Substitutions in a minibinder against a Trichoderma tautomerase-like protein

The target is a tautomerase cis-CaaD-like domain-containing protein from Trichoderma.

Target sequence: MPHWLVYHPPSAYADDESKDALVKAVTDFYLGIGLPAFYVVINFIKVAHEDFYVGGARRGPDDKPFVRFTINHVAHNYPDDDQIKREAGDAFNQLLTPLMKGKYDWEFHISETDRRLWKINGFTPPEEDSEGQELWAKENSPVPY

Starting binder sequence: MSEFEREVEKLSPRSRRFVRSSEEYKGAPSIQEILNKVEEAIEKGEDLEEAVNKLIVIYGYGA

The two are predicted to dock like this:
């Protein structure tokens, strides 16, 4: 279950078009690797200019906006392998670069949590690569399995 | 049928589904890179099932 926290100043993502572009790019990526669409949760979290600090300085309304992503992968943990983790980071960098480059300064990291600590609408989610997950993808909803 | 299509049809159901999902969403930048790596593995004569399994580990969720 990917949960994206998109921390941004009021000067970034000020219109629905820019939000929709990010949402589509991220959702299509996860759909393309086989996840149910409803697993993708994206929250835009507005941080007032007076509260947004980078390198000890505030990013004011006339400064280049800084967008900070926390990408939480609740159900998927990468093996402890340098190459795999670097390639995973590169994949998300490639996903985000067209949306960020030239517009914003930006940073992301991926955090991982144990799938056994995950519930949706009170259900225990089905295992990866299971008939249950295929059913949830088809229904685009948590259902009995 | 192209060499790509012939080789993808030989994959396990899980690996084939992953590639077919990627094909459906190939307009997304990182998804096109997945397909490029599958094509490269075919061209180099690599073990395609193993190559796709590595991609599933790297990219993700539920394929």
């Amino acid at each position: 279950m990917p949960h994206w926290l998109v921390y941004h100043p009021p000067s970034a993502y000020a219109d629905d078009e820019s939000k929709d572009a990010l949402v589509k790019a991220v959702t299509d990526f996860y759909l393309g690797i086989g996840l149910p669409a409803f697993y993708v949760v994206i929250n835009f979290i507005k941080v007032a200019h007076e509260d947004f600090y980078v390198g000890g300085a505030r990013r004011g309304p006339d400064d280049k906006p800084f967008v900070r992503f926390t990408i939480n992968h609740v159900a998927h943990n990468y093996p402890d392998d340098d190459q795999i983790k670097r390639e995973a980071g590169d994949a998300f960098n490639q996903l985000l670069t067209p949306l960020m480059k030239g517009k914003y300064d930006w940073e992301f990291h991926i955090s991982e949590t144990d799938r056994r600590l995950w519930k949706i609408n009170g259900f225990t989610p089905p295992e990866e690569d299971s008939e249950g997950q295929e059913l949830w993808a088809k229904e685009n909803s948590p259902v009995p399995y | 049928m192209s060499e790509f299509e012939r080789e993808v049809e030989k994959l396990s159901p899980r690996s084939r589904r992953f590639v077919r999902s990627s094909e459906e969403y190939k307009g997304a930048p990182s998804i096109q890179e997945i397909l490029n790596k599958v094509e490269e593995a075919i061209e180099k004569g690599e073990d395609l099932e193993e190559a796709v399994n590595k991609l599933i580990v790297i990219y993700g969720y539920g394929a």

All structures and binding effects described here are computed estimates that await experimental confirmation.

Step 1 changes the binder from I to T at position 31 and E to G at position 33. All told, the variant is predicted to bind far more weakly. Originally, binder I31 rests against target F29 and G32, and binder E33 against target Q94; the variant cannot be placed reliably on the target. Threonine offers less nonpolar surface and glycine may loosen helix 3, so either could be responsible. The starting design remains the parent sequence, on which the next substitution is made.

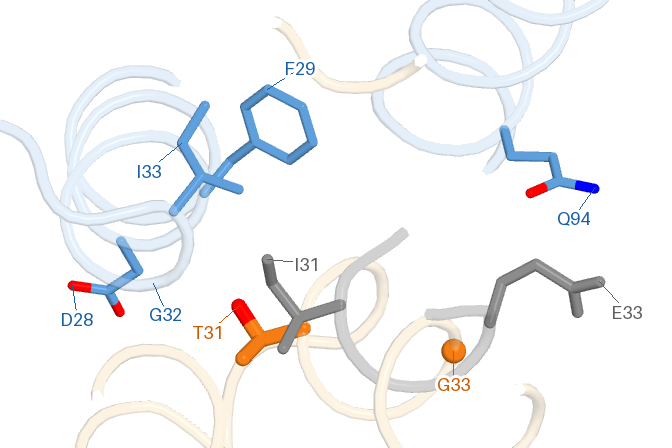
I to T at position 31 and E to G at position 33, with old side chains gray, new ones orange, and target residues including F29, G32 and Q94 blue. These views use one predicted model apiece and draw its polar contacts as dashes; the text goes by what most predictions agree on, which may be fewer bonds.

In step 2, G to L at position 60, when placed in the parent sequence, favorably shifts predicted binding. Glycine only grazes target I33, H76 and E128, whereas leucine reaches from helix 4 to target I33 and L35, probably covering an underused hydrophobic patch. Nearby, binder Y61 gains backbone hydrogen bonds with target H76 and N77, and binder G62 switches partners from target E128 to H73. The substitution is kept.

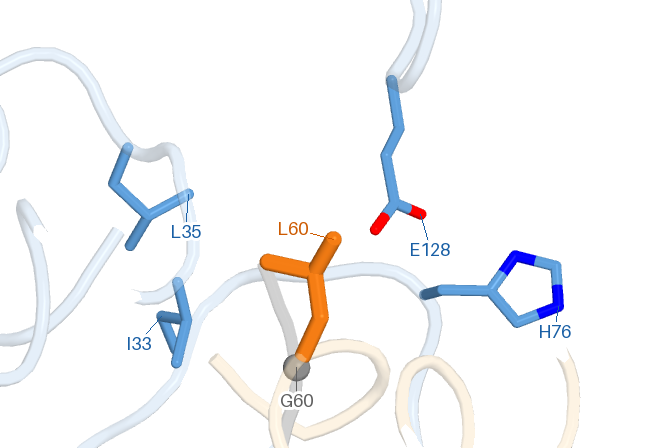
G to L at position 60, with target I33, L35, H76 and E128.

Step 3 combines E to T at position 33 with Y to A at position 61. The net prediction is improved binding. Threonine hydrogen-bonds to target Q94, which glutamate only brushed. Alanine gives up tyrosine's packing on target H76 and, in this model, the backbone bond to N77, but retains the one to H76. Binder R14 and L60 both gain contact with target E128. The benefit cannot be assigned to either substitution alone, and both are carried forward.

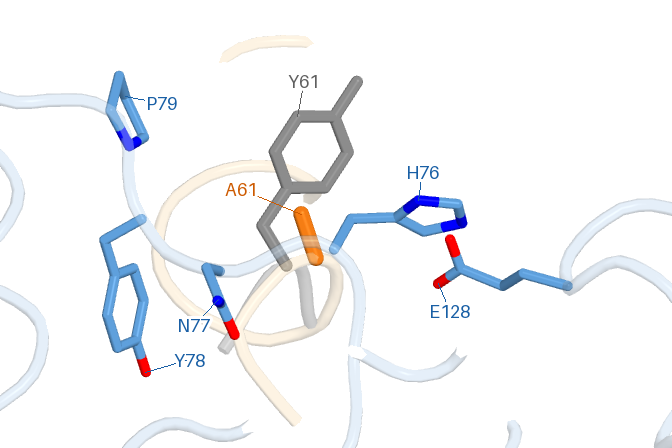
Y to A at position 61, with target H76, N77, Y78, P79 and E128.

Step 4 introduces A to N at position 28, P to E at position 29 and V to D at position 57. This form is predicted to perform better than the parent sequence. Where alanine had no stable contact, binder N28 lies against target F29 and hydrogen-bonds to the backbone of target A25. Position 29 remains peripheral, and binder D57 meets target P79 and I84 as valine did. Binder S30 also regains a bond to the backbone of target L95. The asparagine contacts are a plausible but unisolated explanation, and all three substitutions are retained.

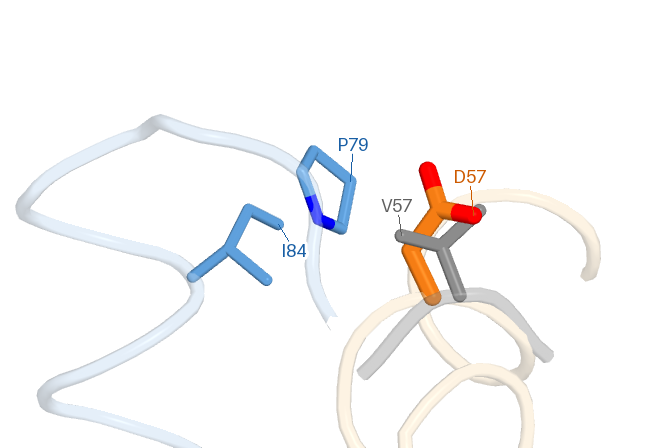
V to D at position 57, with target P79 and I84.

Step 5 examines K to R at position 54, and the computed result is approximate parity with the parent sequence. Lysine scarcely reaches target Q83 and E87, while arginine lies against target I84 and forms a salt bridge with E87. These added contacts bring no clear benefit, perhaps because an exposed ion pair competes with water. Lysine stays.

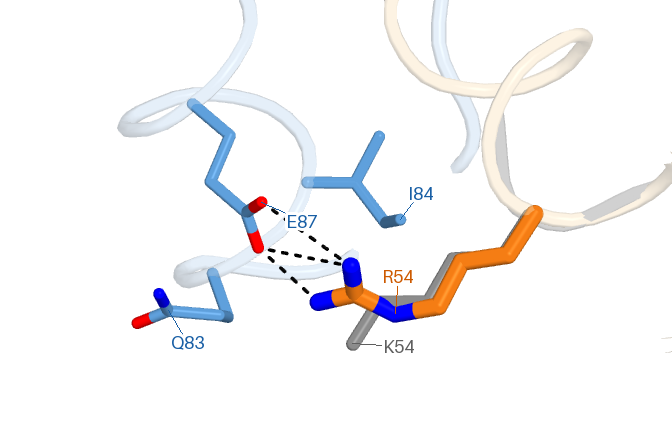
K to R at position 54, with target Q83, I84 and E87.

For step 6, S to V at position 30, the predicted affinity improves. Serine touches target F29 and hydrogen-bonds to the backbone of target L95. Valine forgoes that bond but nestles among target F29, A91, Q94 and L95, suggesting that this largely nonpolar site rewards hydrocarbon more than a hydroxyl. Valine joins the parent sequence.

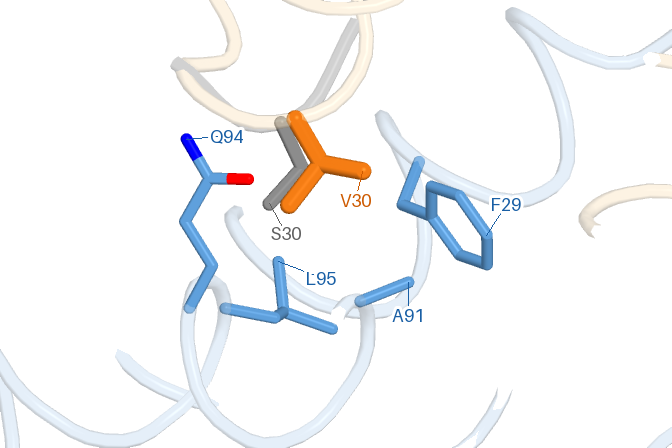
S to V at position 30, with target F29, A91, Q94 and L95.

Step 7 changes G to P at position 62. Overall, the variant is expected to bind more weakly. The glycine backbone hydrogen-bonds to target H73, whereas proline merely skims target A75 and E128. Proline lacks an amide hydrogen and restricts the backbone, either of which could explain the lost bond. Glycine is retained.

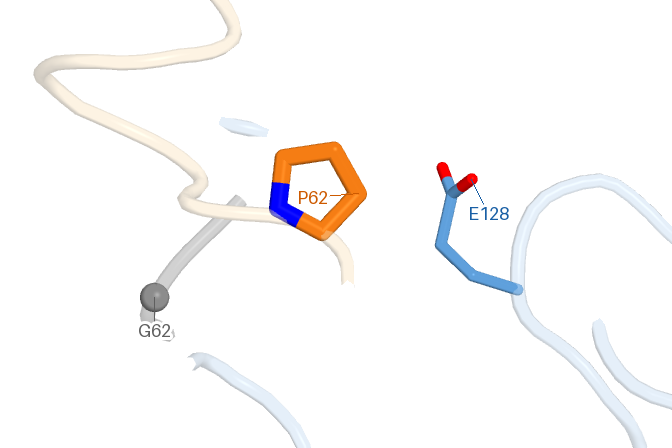
G to P at position 62, with target E128 and the old binder superimposed on the new pose.

In step 8, R to Y at position 14 leaves modelled binding about where it was. Tyrosine preserves the contact with target D129 but loses the salt bridge to target E128, which therefore seems to contribute little. The parent sequence is unchanged.

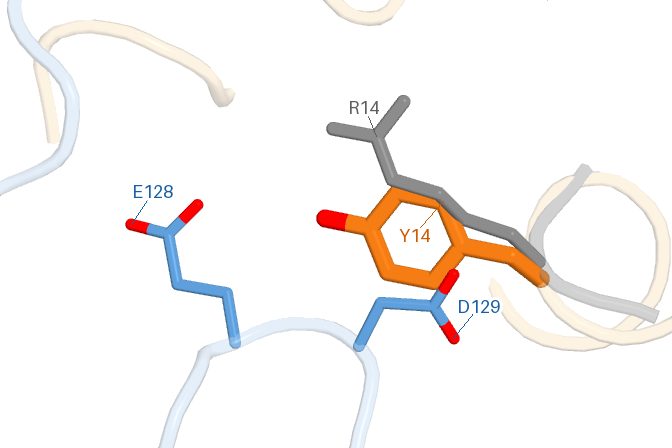
R to Y at position 14, with target E128 and D129.

Step 9 combines V to S at position 30, L to G at position 60 and A to S at position 63. On balance, the prediction is poorer binding. Binder S30 trades packing on target A91, Q94 and L95 for hydrogen bonds to the target backbone, and binder G60 no longer covers target I33 and L35. Position 63 moves from target M1 and Y30 to L35, A75 and H76. Reversing two individually favorable substitutions probably explains the loss, leaving the effect of binder S63 unresolved. None is kept.

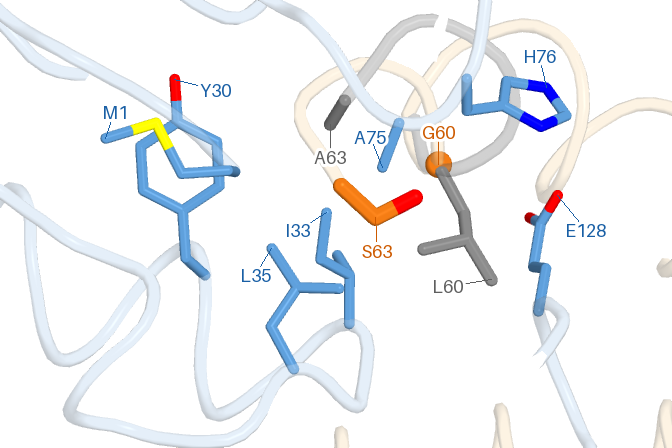
A to S at position 63 and L to G at position 60, with target residues including M1, Y30, I33, L35, A75 and H76.

Step 10 introduces I to H at position 31. Against the target, this form is predicted to perform worse than the parent sequence. Histidine keeps isoleucine's contacts with target F29 and G32, adds I33 and hydrogen-bonds to the F29 backbone. Elsewhere, binder S21 and K37 gain polar contacts while R14 and S22 lose some. The contacts alone do not explain the decline, though burying a polar ring may be costly. Isoleucine stays.

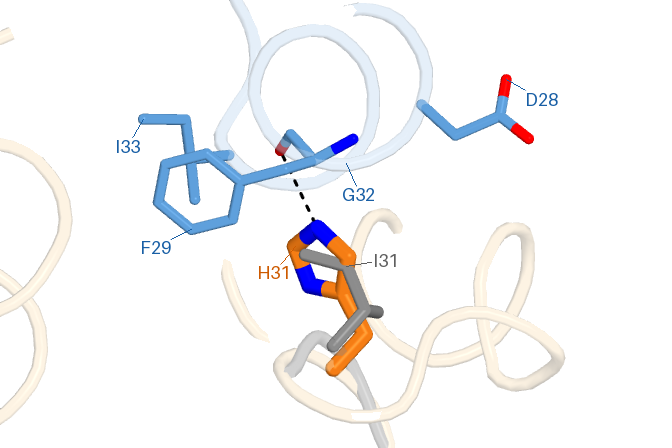
I to H at position 31, with target D28, F29, G32 and I33.

Step 11 examines R to K at position 17 with I to R at position 31, and the result is a large predicted loss of binding. Lysine gives up the salt bridges to target D129 and E134. Binder R31 bonds to the backbone of target F29 but no longer packs against that residue. Binder N28 also leaves target F29, and binder S22 loses its bonds to target G32. A charge at position 31 may disrupt this whole patch, although the substitutions are not separated here. Both are discarded.

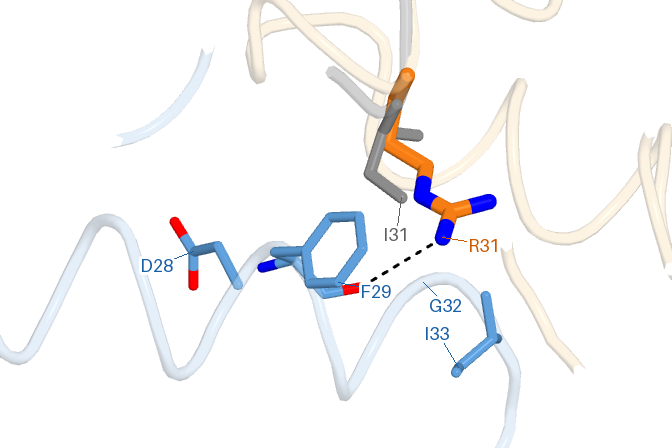
I to R at position 31, with target D28, F29, G32 and I33.

For step 12, R to N at position 17, the computed affinity holds roughly steady. Asparagine makes no lasting target contact, so arginine's salt bridges to target D129 and E134 appear dispensable. This points to position 31 as the likelier source of the loss in step 11. The parent sequence keeps arginine.

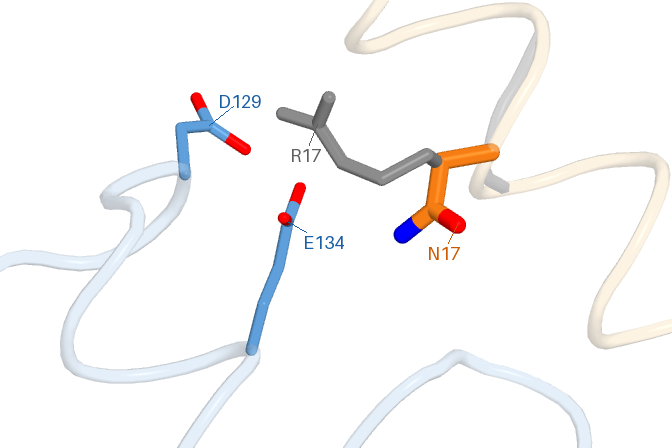
R to N at position 17, with target D129 and E134.

Step 13 changes A to N at position 61. All told, the variant is predicted to bind much as before. Both residues hydrogen-bond to target H76 and N77 backbone to backbone, an interaction that needs no particular side chain. A new salt bridge from binder K37 to target E87 brings no evident advantage, and alanine stays.

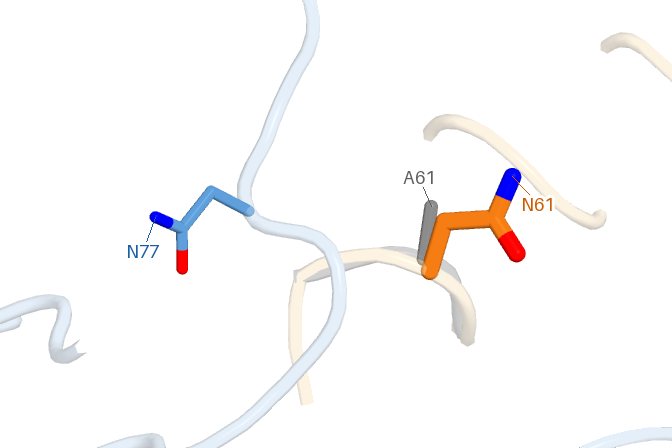
A to N at position 61, with target N77.

In step 14, R to K at position 14 and A to S at position 61 together leave expected binding essentially unchanged. Lysine still touches target D129 but lacks the bridge to target E128, and serine preserves the backbone bonds to target H76 and N77. Both positions again appear tolerant, and neither substitution is adopted.

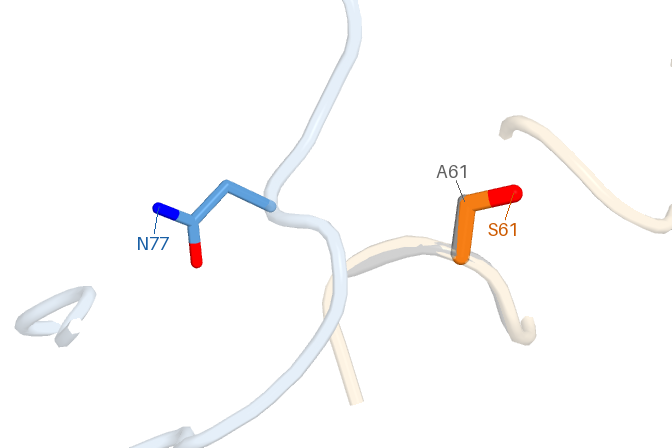
A to S at position 61, with target N77.

Step 15 combines D to V at position 57, L to G at position 60 and A to F at position 61. The overall prediction is poorer binding. Valine keeps target P79 and adds I84, but glycine gives up the packing on target I33 and L35. Phenylalanine settles against target I33 and G34 without the backbone bonds to H76 and N77, and binder G62 loses its bond to target H73. Removing leucine is a likely contributor, given step 2, though the lost backbone bonds may also matter. The parent sequence stands.

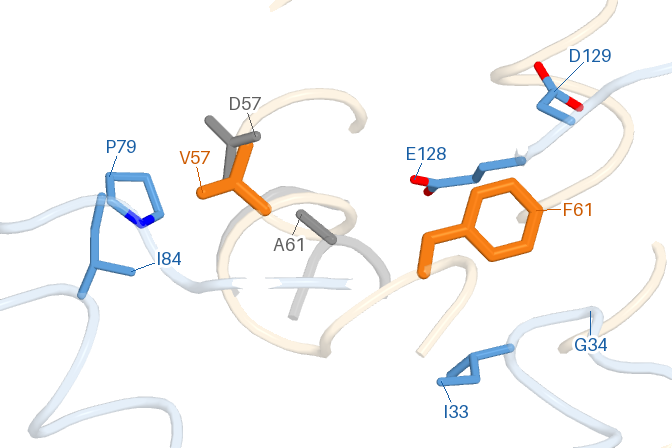
A to F at position 61 and D to V at position 57, with target residues including I33, G34, P79 and I84, and the old binder superimposed on the new pose.

Step 16 introduces L to F at position 60. This form is predicted to perform about on a par with the parent sequence. The ring still covers target I33 and L35 and extends to H76 and E128. However, binder A61 loses its backbone bonds to target H76 and N77, and binder Y59 leaves target F29, so gains and losses may cancel. Leucine is retained.

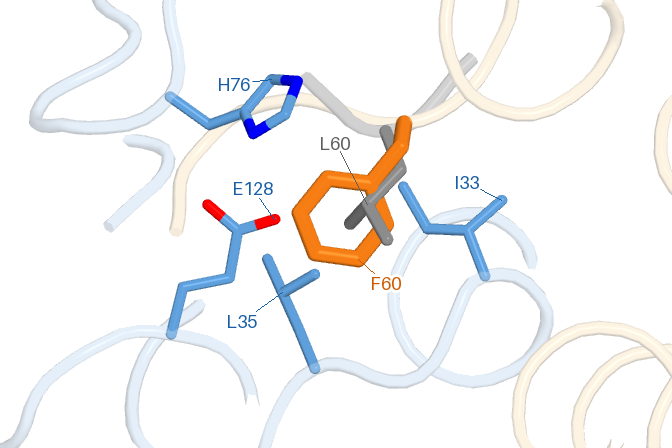
L to F at position 60, with target I33, L35, H76 and E128.

The best design overall is the one reached in step 6, carrying N28, E29, V30, T33, D57, L60 and A61. Its interface is modelled confidently, and it is predicted to bind far better than the starting design.

Final binder sequence: MSEFEREVEKLSPRSRRFVRSSEEYKGNEVIQTILNKVEEAIEKGEDLEEAVNKLIDIYLAGA

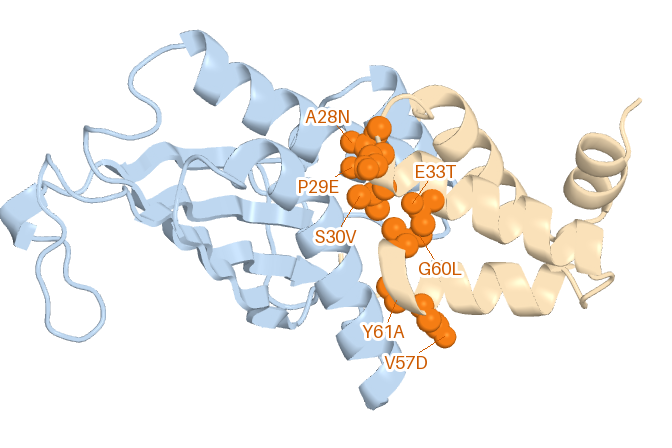
The final complex, with the target pale blue, the binder pale orange and side chains that differ from the start as orange spheres.

The predictions favor a binder that covers the target's nonpolar surface: valine at position 30 against target F29, A91 and L95, isoleucine at position 31 against target F29 and G32, and leucine or phenylalanine at position 60 against target I33 and L35. They also favor glycine at position 62, whose backbone bonds to target H73, while alanine, serine or asparagine at position 61 all support backbone pairing with target H76 and N77. Binder N28 and T33 add hydrogen bonds, although each is favorable only as part of a group tested together. Salt bridges from binder positions 14, 17 and 54 seem to matter little. The predictions argue against serine at position 30, polar or charged residues at position 31, glycine at position 60 and proline at position 62.